Mutating an antibody against a YppE family protein

The surface that this antibody Fv covered on its target, a YppE family protein from Bacillaceae, consisted of two loops and the helices beside them. It mixed exposed hydrophobic side chains with charges of both signs. All the structures and binding outcomes described here were computed, and none was measured.

The target sequence: MHYPKKLLVDVEIAHKRFHLSKEEGVRGDFHSEVKPFADEVKLAADSWRALASQWIRENRPKNLHANQIETAADYLEVISVQAFFPETSKKRFLDQIQSVEFILNSMIIAVEKAKQ

The starting antibody: VH: QVQLTESGPGLVAPSQSLSITCTVSGFSLTKSFVHWVRQPPGKGLEWLVVIYIKGNTKYNSALKSRLSISKDNSKSQVFLKMNSLQTDDTAMYYCARAEDELYWGQGTTLTVSS VL: DIELTQSPATLSVTPGDSVSLSCRASQSVYTFFHWYQQKSHESPRLLIKYATELESGIPSRFSGSGSGTDFTLSINSVETEDFGMYFCQQFLDYALTFGGGTKLEIK

The predicted pose of the binder on its target:
Amino acid sequence: MHYPKKLLVDVEIAHKRFHLSKEEGVRGDFHSEVKPFADEVKLAADSWRALASQWIRENRPKNLHANQIETAADYLEVISVQAFFPETSKKRFLDQIQSVEFILNSMIIAVEKAKQ
Amino acid sequence: QVQLTESGPGLVAPSQSLSITCTVSGFSLTKSFVHWVRQPPGKGLEWLVVIYIKGNTKYNSALKSRLSISKDNSKSQVFLKMNSLQTDDTAMYYCARAEDELYWGQGTTLTVSS
Amino acid sequence: DIELTQSPATLSVTPGDSVSLSCRASQSVYTFFHWYQQKSHESPRLLIKYATELESGIPSRFSGSGSGTDFTLSINSVETEDFGMYFCQQFLDYALTFGGGTKLEIK
Repeated sequence: MHYPKKLLVDVEIAHKRFHLSKEEGVRGDFHSEVKPFADEVKLAADSWRALASQWIRENRPKNLHANQIETAADYLEVISVQAFFPETSKKRFLDQIQSVEFILNSMIIAVEKAKQ
Repeated sequence: QVQLTESGPGLVAPSQSLSITCTVSGFSLTKSFVHWVRQPPGKGLEWLVVIYIKGNTKYNSALKSRLSISKDNSKSQVFLKMNSLQTDDTAMYYCARAEDELYWGQGTTLTVSS
Repeated sequence: DIELTQSPATLSVTPGDSVSLSCRASQSVYTFFHWYQQKSHESPRLLIKYATELESGIPSRFSGSGSGTDFTLSINSVETEDFGMYFCQQFLDYALTFGGGTKLEIK
């Protein structure tokens, strides 16, 4: 399942862009920067949400629940926009980043354990 | 605690200019943005302008020719100016701190009366 | 410009009733959307941030739902202190816009 690793790359991109937004102190351009990135992340996150939810129903992992998949997918959409907004609180953004990273890594681990 | 306090002239004649000061405390203008929003009596809220941390500004396009905003970080003050006042500029004027959501001042009433 | 259309303009209810207020955006704002309450002669009070997140200190009878273009504020068992104006706001664009408001009044 390649979506969690792709989405982790997107999270790193968003995190780096957020630091630039804070440094510059102005919003990124919506049509040339924000929307293209947000649309790409949304497409990948929605695809992952569907596949991960089905995989959880079939495999019933102990340490990964469907509501976590929904939370991570929702946060991915939000952080992909917030990364361009210098008014986004640093604590809120970083807490969401940490949550998404944890859930995506938990998905990778759960899939690997199911192979064993 | 975060506080914003608007102070302005209260009553102004048509065609004259408005100057309103927003004095802030509990946060730094070097770390937070400030918006101005107005509300005519009995009506909805209308966004006017934002000033960002480094002084960059964005204005309501319908009012841009009449508005200017500036700030003094060391005095913790943001200044709104509006030229060519008309009676329909009568409103409550708020400044608000932006960090995800708005933290509103109490507002100051401007009456433009002929 | 992102227009916000609130409906209904007025809701007349009895304390204890449950109500829903609607706000529709002219284009998707994702969840970059807030709900405010405003009582006479007061500044707006934040109720719900990011469409669904209850602000600290706001009673749990308030809840928000929706994303994209269609948003709902729900009040479960209205109390007398809840009467007043309710505004929606989007902040996806730097040019903030607000809905025209819904007046919640006693029947």

Numbering runs sequentially along each chain, without a standard antibody scheme. At the start, the heavy chain lay over target residues E23 to V26 and P86 to R92. The light chain reached target R27, F30 and the helical stretch around V81, and shared R92 with the heavy chain. Each candidate was made from, and compared with, the best design so far, called the parent sequence.

The first candidate carried heavy-chain I53T in CDR-H2, where the isoleucine only grazed target G25. It came out ahead in the prediction and became the parent sequence. The threonine lightly brushed target E24 and G25, while heavy-chain E99 lost its contact with target S89. A small polar residue may suit this exposed edge, though the contacts offered no clear explanation.

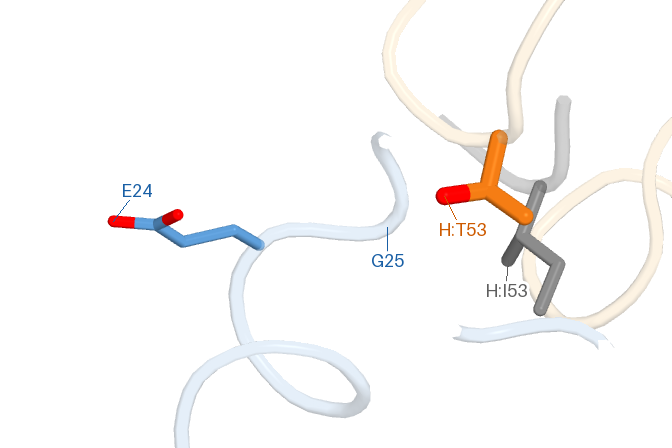
Heavy-chain I53T beside target E24 and G25, with the old side chain in gray, the new one in orange and target residues in blue. In every panel, a dashed line is a polar contact in that particular model; a bond that most other predictions lack is treated as absent in the text.

Next came heavy-chain F33N with light-chain Y50F and D93T. In CDR-H1, F33 had rested on target P86 and E87. In CDR-L2, Y50 had hydrogen-bonded to target Q82 and leaned on R92, and in CDR-L3, D93 had skimmed target R27. Predicted affinity decreased. Heavy-chain N33 hardly reached the target, whereas light-chain F50 lay against target Q82 and R92, and T93 met target F30. New hydrogen bonds formed elsewhere, so the lost ring at heavy-chain 33 was a plausible cause, but the mutations could not be separated.

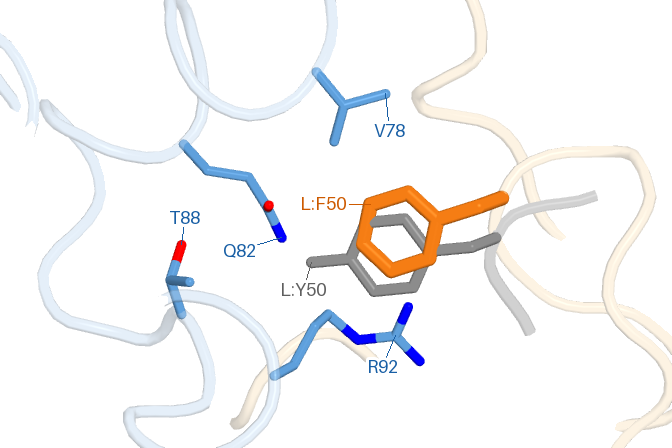
Light-chain Y50F with target V78, Q82, T88 and R92.

Light-chain Y50F and D93T were then combined with light-chain F91D, at a CDR-L3 position whose backbone hydrogen-bonded to target R27. This set was predicted to be beneficial, and all three mutations were carried forward. D91 kept the backbone bond, F50 sat on target R92, and T93 sat on target F30. Light-chain Y94 also gained packing and a hydrogen bond with target R27. Moving an acidic residue from 93 to 91 may have suited that arginine, though no single mutation could take the credit.

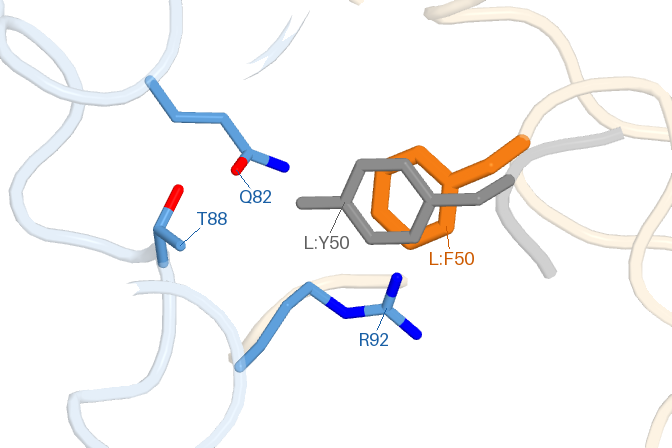
Light-chain Y50F with target Q82, T88 and R92.

The following candidate combined heavy-chain Y52N and D100I with light-chain T93L. Y52, in CDR-H2, had covered target G25 and V26, and T93 had touched target F30. D100, in CDR-H3, had lain along target E87 to S89, hydrogen-bonding to E87 and S89 and forming a salt bridge with R92. The candidate fell far behind in the prediction, and no reliable bound arrangement emerged. Isoleucine cannot make a carboxylate's polar contacts, which made D100I a suspect, although the other mutations may have contributed.

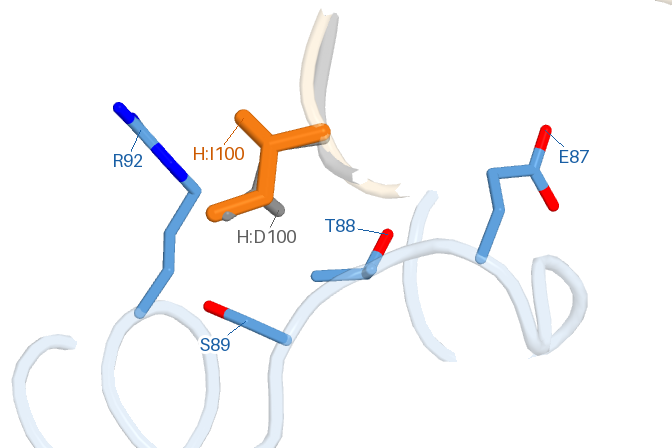
Heavy-chain D100I, overlaid on the parent sequence's pose, with target E87, T88, S89 and R92.

Heavy-chain Y52N was also paired with light-chain Y30Q and Y94F. Y30, in CDR-L1, had rested against target E77 and V81, while Y94 had lain on target R27 and hydrogen-bonded to both R27 and E87. Predicted affinity dropped sharply. The antibody could not be placed with confidence, so the cause stayed unclear. Losing two aromatic rings and a hydrogen-bonding hydroxyl together may have removed too much.

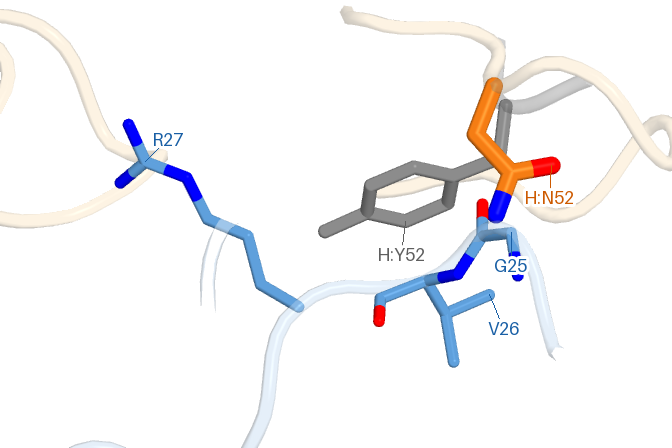
Heavy-chain Y52N, overlaid on the parent sequence's pose, with target G25, V26 and R27.

Heavy-chain F33N was then tested alone, replacing a ring that now contacted target G25, P86 and E87. It was predicted to be strongly deleterious. The asparagine only grazed those residues, and heavy-chain Y52 slipped off target G25. Aromatic rings pack well on proline and exposed backbone, and a short amide probably could not fill that space. This may also explain the earlier result with F33N.

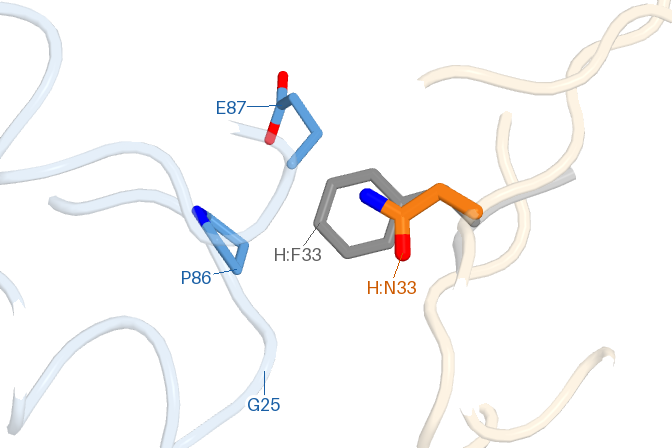
Heavy-chain F33N with target G25, P86 and E87.

Light-chain F50Y put the hydroxyl back on the ring that lay against target R92. The reversion came out behind in the prediction. The tyrosine still touched R92 but did not recover its hydrogen bond to target Q82, and heavy-chain D100 no longer packed against R92. A hydroxyl without a partner may have been a burden here.

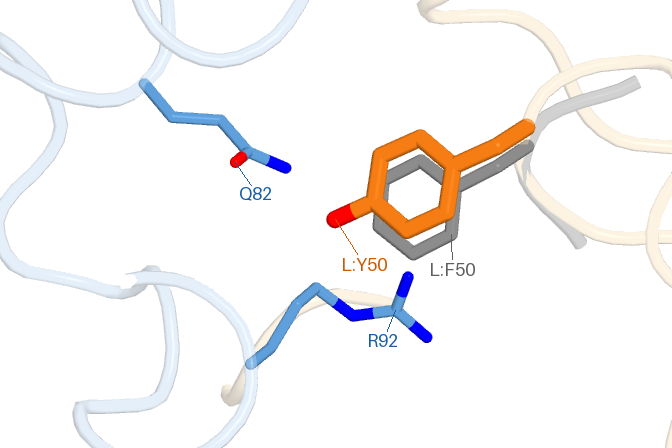
Light-chain F50Y with target Q82 and R92.

Another candidate joined heavy-chain Y52N and D100W to light-chain D91S. The old residues had contacted, respectively, target G25 and V26, target E87 to S89 and R92, and target R27. The combination was predicted to impair binding severely, and its placement was uncertain. A bulky, uncharged tryptophan seemed a poor substitute for the aspartate, but both D100 replacements came with Y52N, so their effects remained entangled.

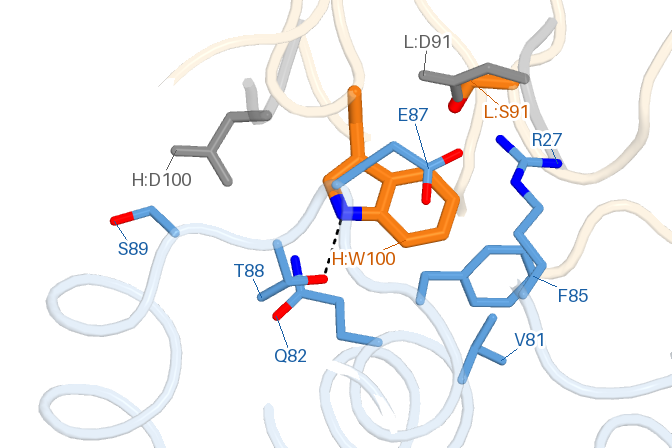
Heavy-chain D100W and light-chain D91S with target R27, V81, Q82, F85, E87, T88 and S89.

Light-chain Y30E exchanged the tyrosine on target E77 and V81 for an acid. Predicted affinity decreased steeply, and no dependable model of the complex was obtained. The glutamate would have sat near target E77 and D39, so charge repulsion and the loss of nonpolar surface were both plausible causes.

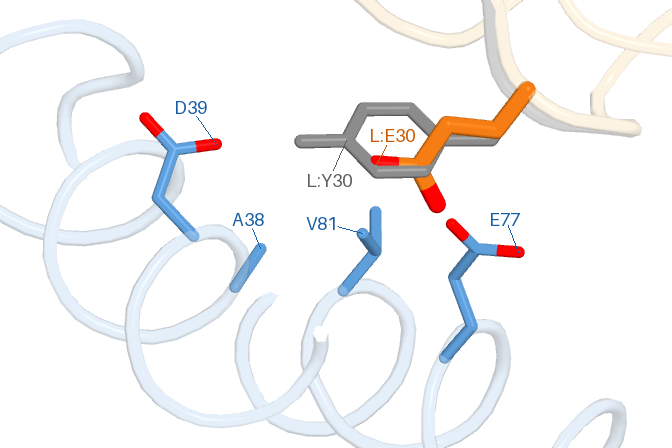
Light-chain Y30E, overlaid on the parent sequence's pose, with target A38, D39, E77 and V81.

Light-chain D91L changed a residue that held target R27 through its backbone. This mutation was predicted to be deleterious. The backbone bond survived, but heavy-chain D100 lost its backbone bond to target E87 and a hydrogen bond to S89. The aspartate may have helped position the neighboring heavy-chain loop, or attracted target R27 without forming a direct salt bridge.

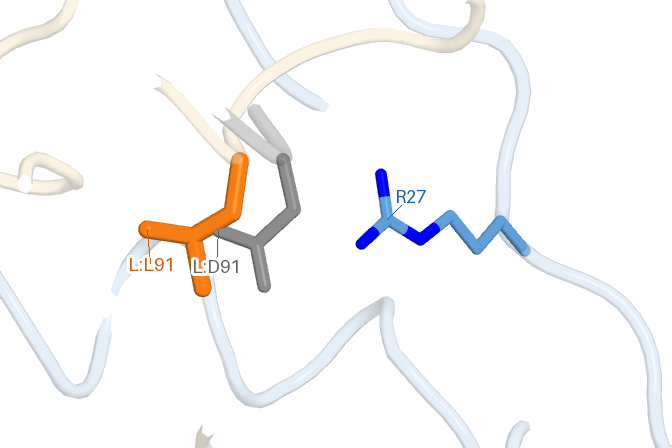
Light-chain D91L with target R27.

Light-chain Y30I placed a branched aliphatic residue where the tyrosine had met target E77 and V81. It was predicted to improve binding and entered the parent sequence. The isoleucine packed against target E77 alone, and heavy-chain Y52 lost contact with target G25. Nothing in the contacts accounted for the gain, although a compact, uncharged side chain may have fitted the helix surface more easily.

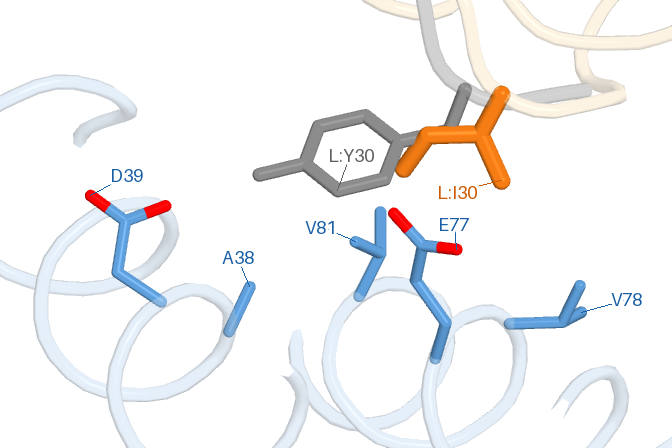
Light-chain Y30I with target A38, D39, E77, V78 and V81.

Light-chain I30K then offered a positive charge in place of the isoleucine on target E77. In the prediction, it came out far behind. The lysine did form a salt bridge with E77 and touched target V81, but heavy-chain K54 lost its hydrogen bond to the backbone of target E23, and heavy-chain D100 loosened its hold on target S89. An exposed salt bridge is often worth little, and this one may have come at the cost of shifting the antibody.

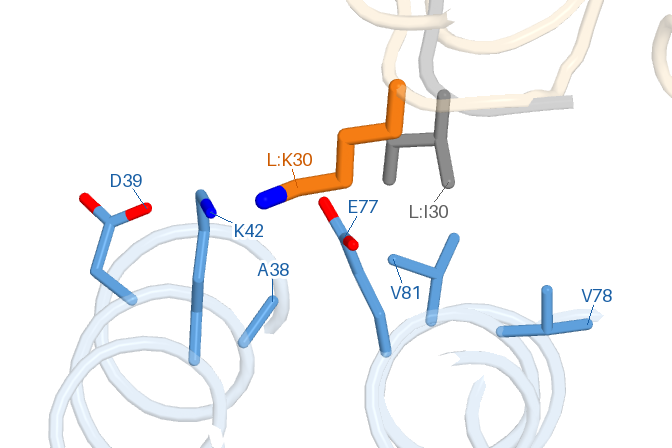
Light-chain I30K with target A38, D39, K42, E77, V78 and V81.

With light-chain F50I, the ring on target R92 gave way to an aliphatic side chain. Predicted affinity decreased. The isoleucine still reached R92, but heavy-chain D100 lost a hydrogen bond to target S89. A flat aromatic face can interact favorably with arginine's charged group, which isoleucine presumably could not reproduce.

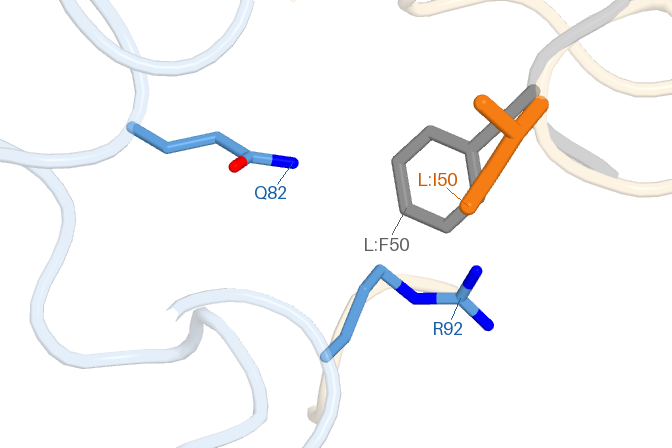
Light-chain F50I with target Q82 and R92.

Light-chain T93I altered the residue resting on target F30. It was predicted to be neutral, so the threonine stayed. The isoleucine made the same contact, while light-chain Y94 regained a hydrogen bond to target E87 and heavy-chain Y52 returned to target G25. Either beta-branched side chain seemed adequate beside the target's phenylalanine.

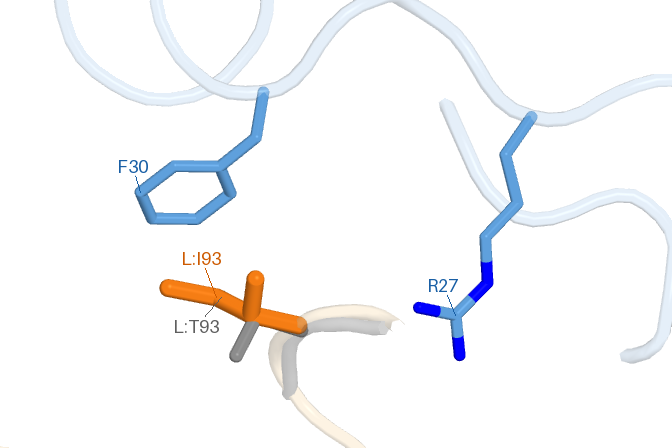
Light-chain T93I with target R27 and F30.

Heavy-chain Y52G was tried with light-chain D91W and Y94Q. Y52 had lain on target V26, and both light-chain residues had hydrogen-bonded to target R27, with Y94 also packing on it. The set was predicted to impair binding. G52 made no consistent contact and W91 only skimmed target R27 and F85. Q94 stayed against target R27 but hydrogen-bonded to E87 instead. Heavy-chain K54, N56 and D100 also lost contacts, suggesting that the grip on both target loops had loosened, with no one mutation clearly responsible.

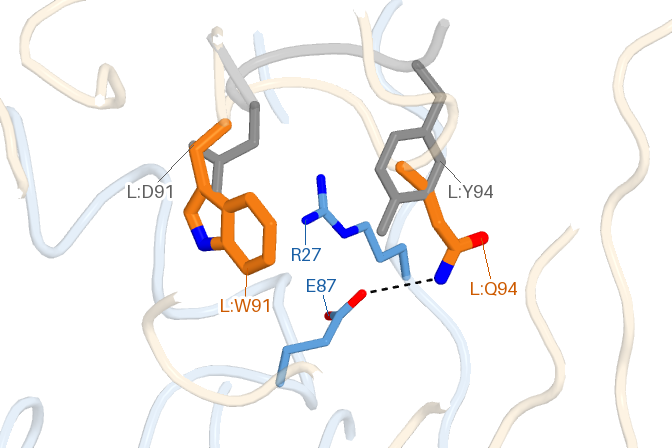
Light-chain Y94Q and D91W with target R27 and E87.

Light-chain F32M replaced a CDR-L1 ring nestled against target V81, Q82 and F85. This candidate came out behind in the prediction. The methionine touched target V78 and Q82 but left V81 and F85. A flexible chain probably covered this hydrophobic patch less well than a broad ring.

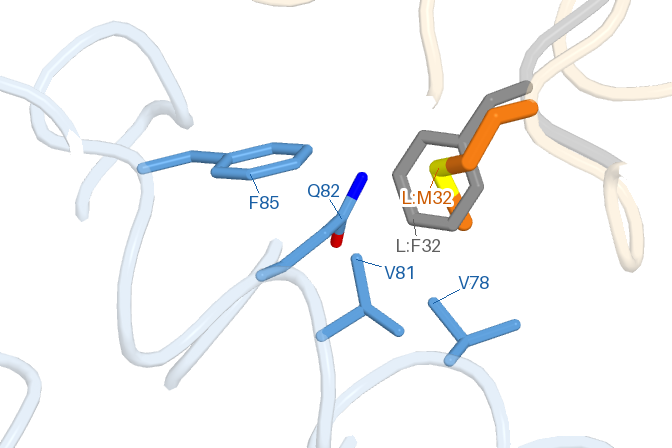
Light-chain F32M with target V78, V81, Q82 and F85.

Light-chain T31S, D91S and Y94R were tested together. T31 had grazed target V78, while D91 and Y94 had both held target R27. Predicted affinity decreased greatly. The serines kept the old contacts, but R94 lay against target R27 without the hydrogen bond. Heavy-chain D100 lost its hydrogen bonds to target E87 and S89 and ended up near the like charge of E87. Removing an acid and adding a base beside the target's arginine may together have displaced the antibody.

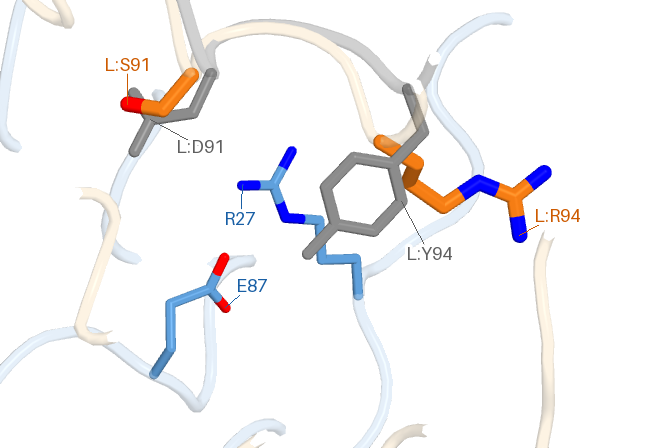
Light-chain Y94R and D91S with target R27 and E87.

The best design overall carried heavy-chain I53T and light-chain Y30I, Y50F, F91D and D93T. It came out far ahead of the starting antibody in the prediction, with a confidently modelled interface.

Its sequence: VH: QVQLTESGPGLVAPSQSLSITCTVSGFSLTKSFVHWVRQPPGKGLEWLVVIYTKGNTKYNSALKSRLSISKDNSKSQVFLKMNSLQTDDTAMYYCARAEDELYWGQGTTLTVSS VL: DIELTQSPATLSVTPGDSVSLSCRASQSVITFFHWYQQKSHESPRLLIKFATELESGIPSRFSGSGSGTDFTLSINSVETEDFGMYFCQQDLTYALTFGGGTKLEIK

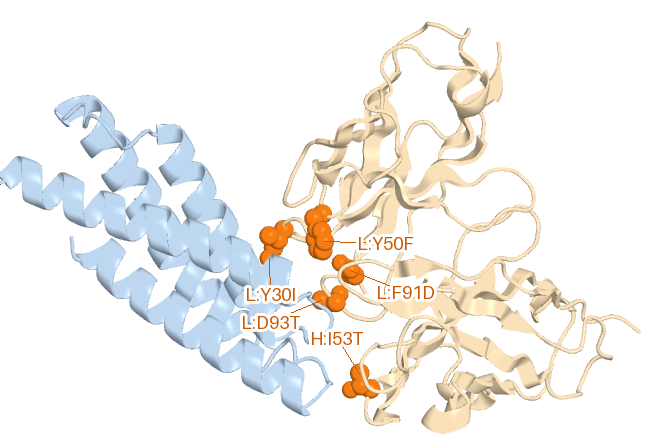
The whole final complex, with the target in pale blue, the antibody in pale orange and the side chains that differ from the start as orange spheres.

For this target, the predictions favored phenylalanine at three sites: heavy-chain 33 on target P86 and E87, light-chain 32 on target V81, Q82 and F85, and light-chain 50 on target R92. They favored keeping heavy-chain D100 bonded to target E87, S89 and R92. That residue was never mutated alone, but several candidates with lower predicted affinity had disturbed its contacts.

Around target R27, the predictions favored aspartate at light-chain 91 and, less certainly, tyrosine at light-chain 94. Threonine or isoleucine served equally at light-chain 93, against target F30. At the edges, isoleucine was preferred at light-chain 30 and threonine at heavy-chain 53, while the case for heavy-chain Y52 on target V26 rested only on combined mutations. The predictions argued against a charge of either sign at light-chain 30, against giving up any of the three phenylalanine rings, and against trading the heavy chain's hydrogen bonds for a new contact at the rim.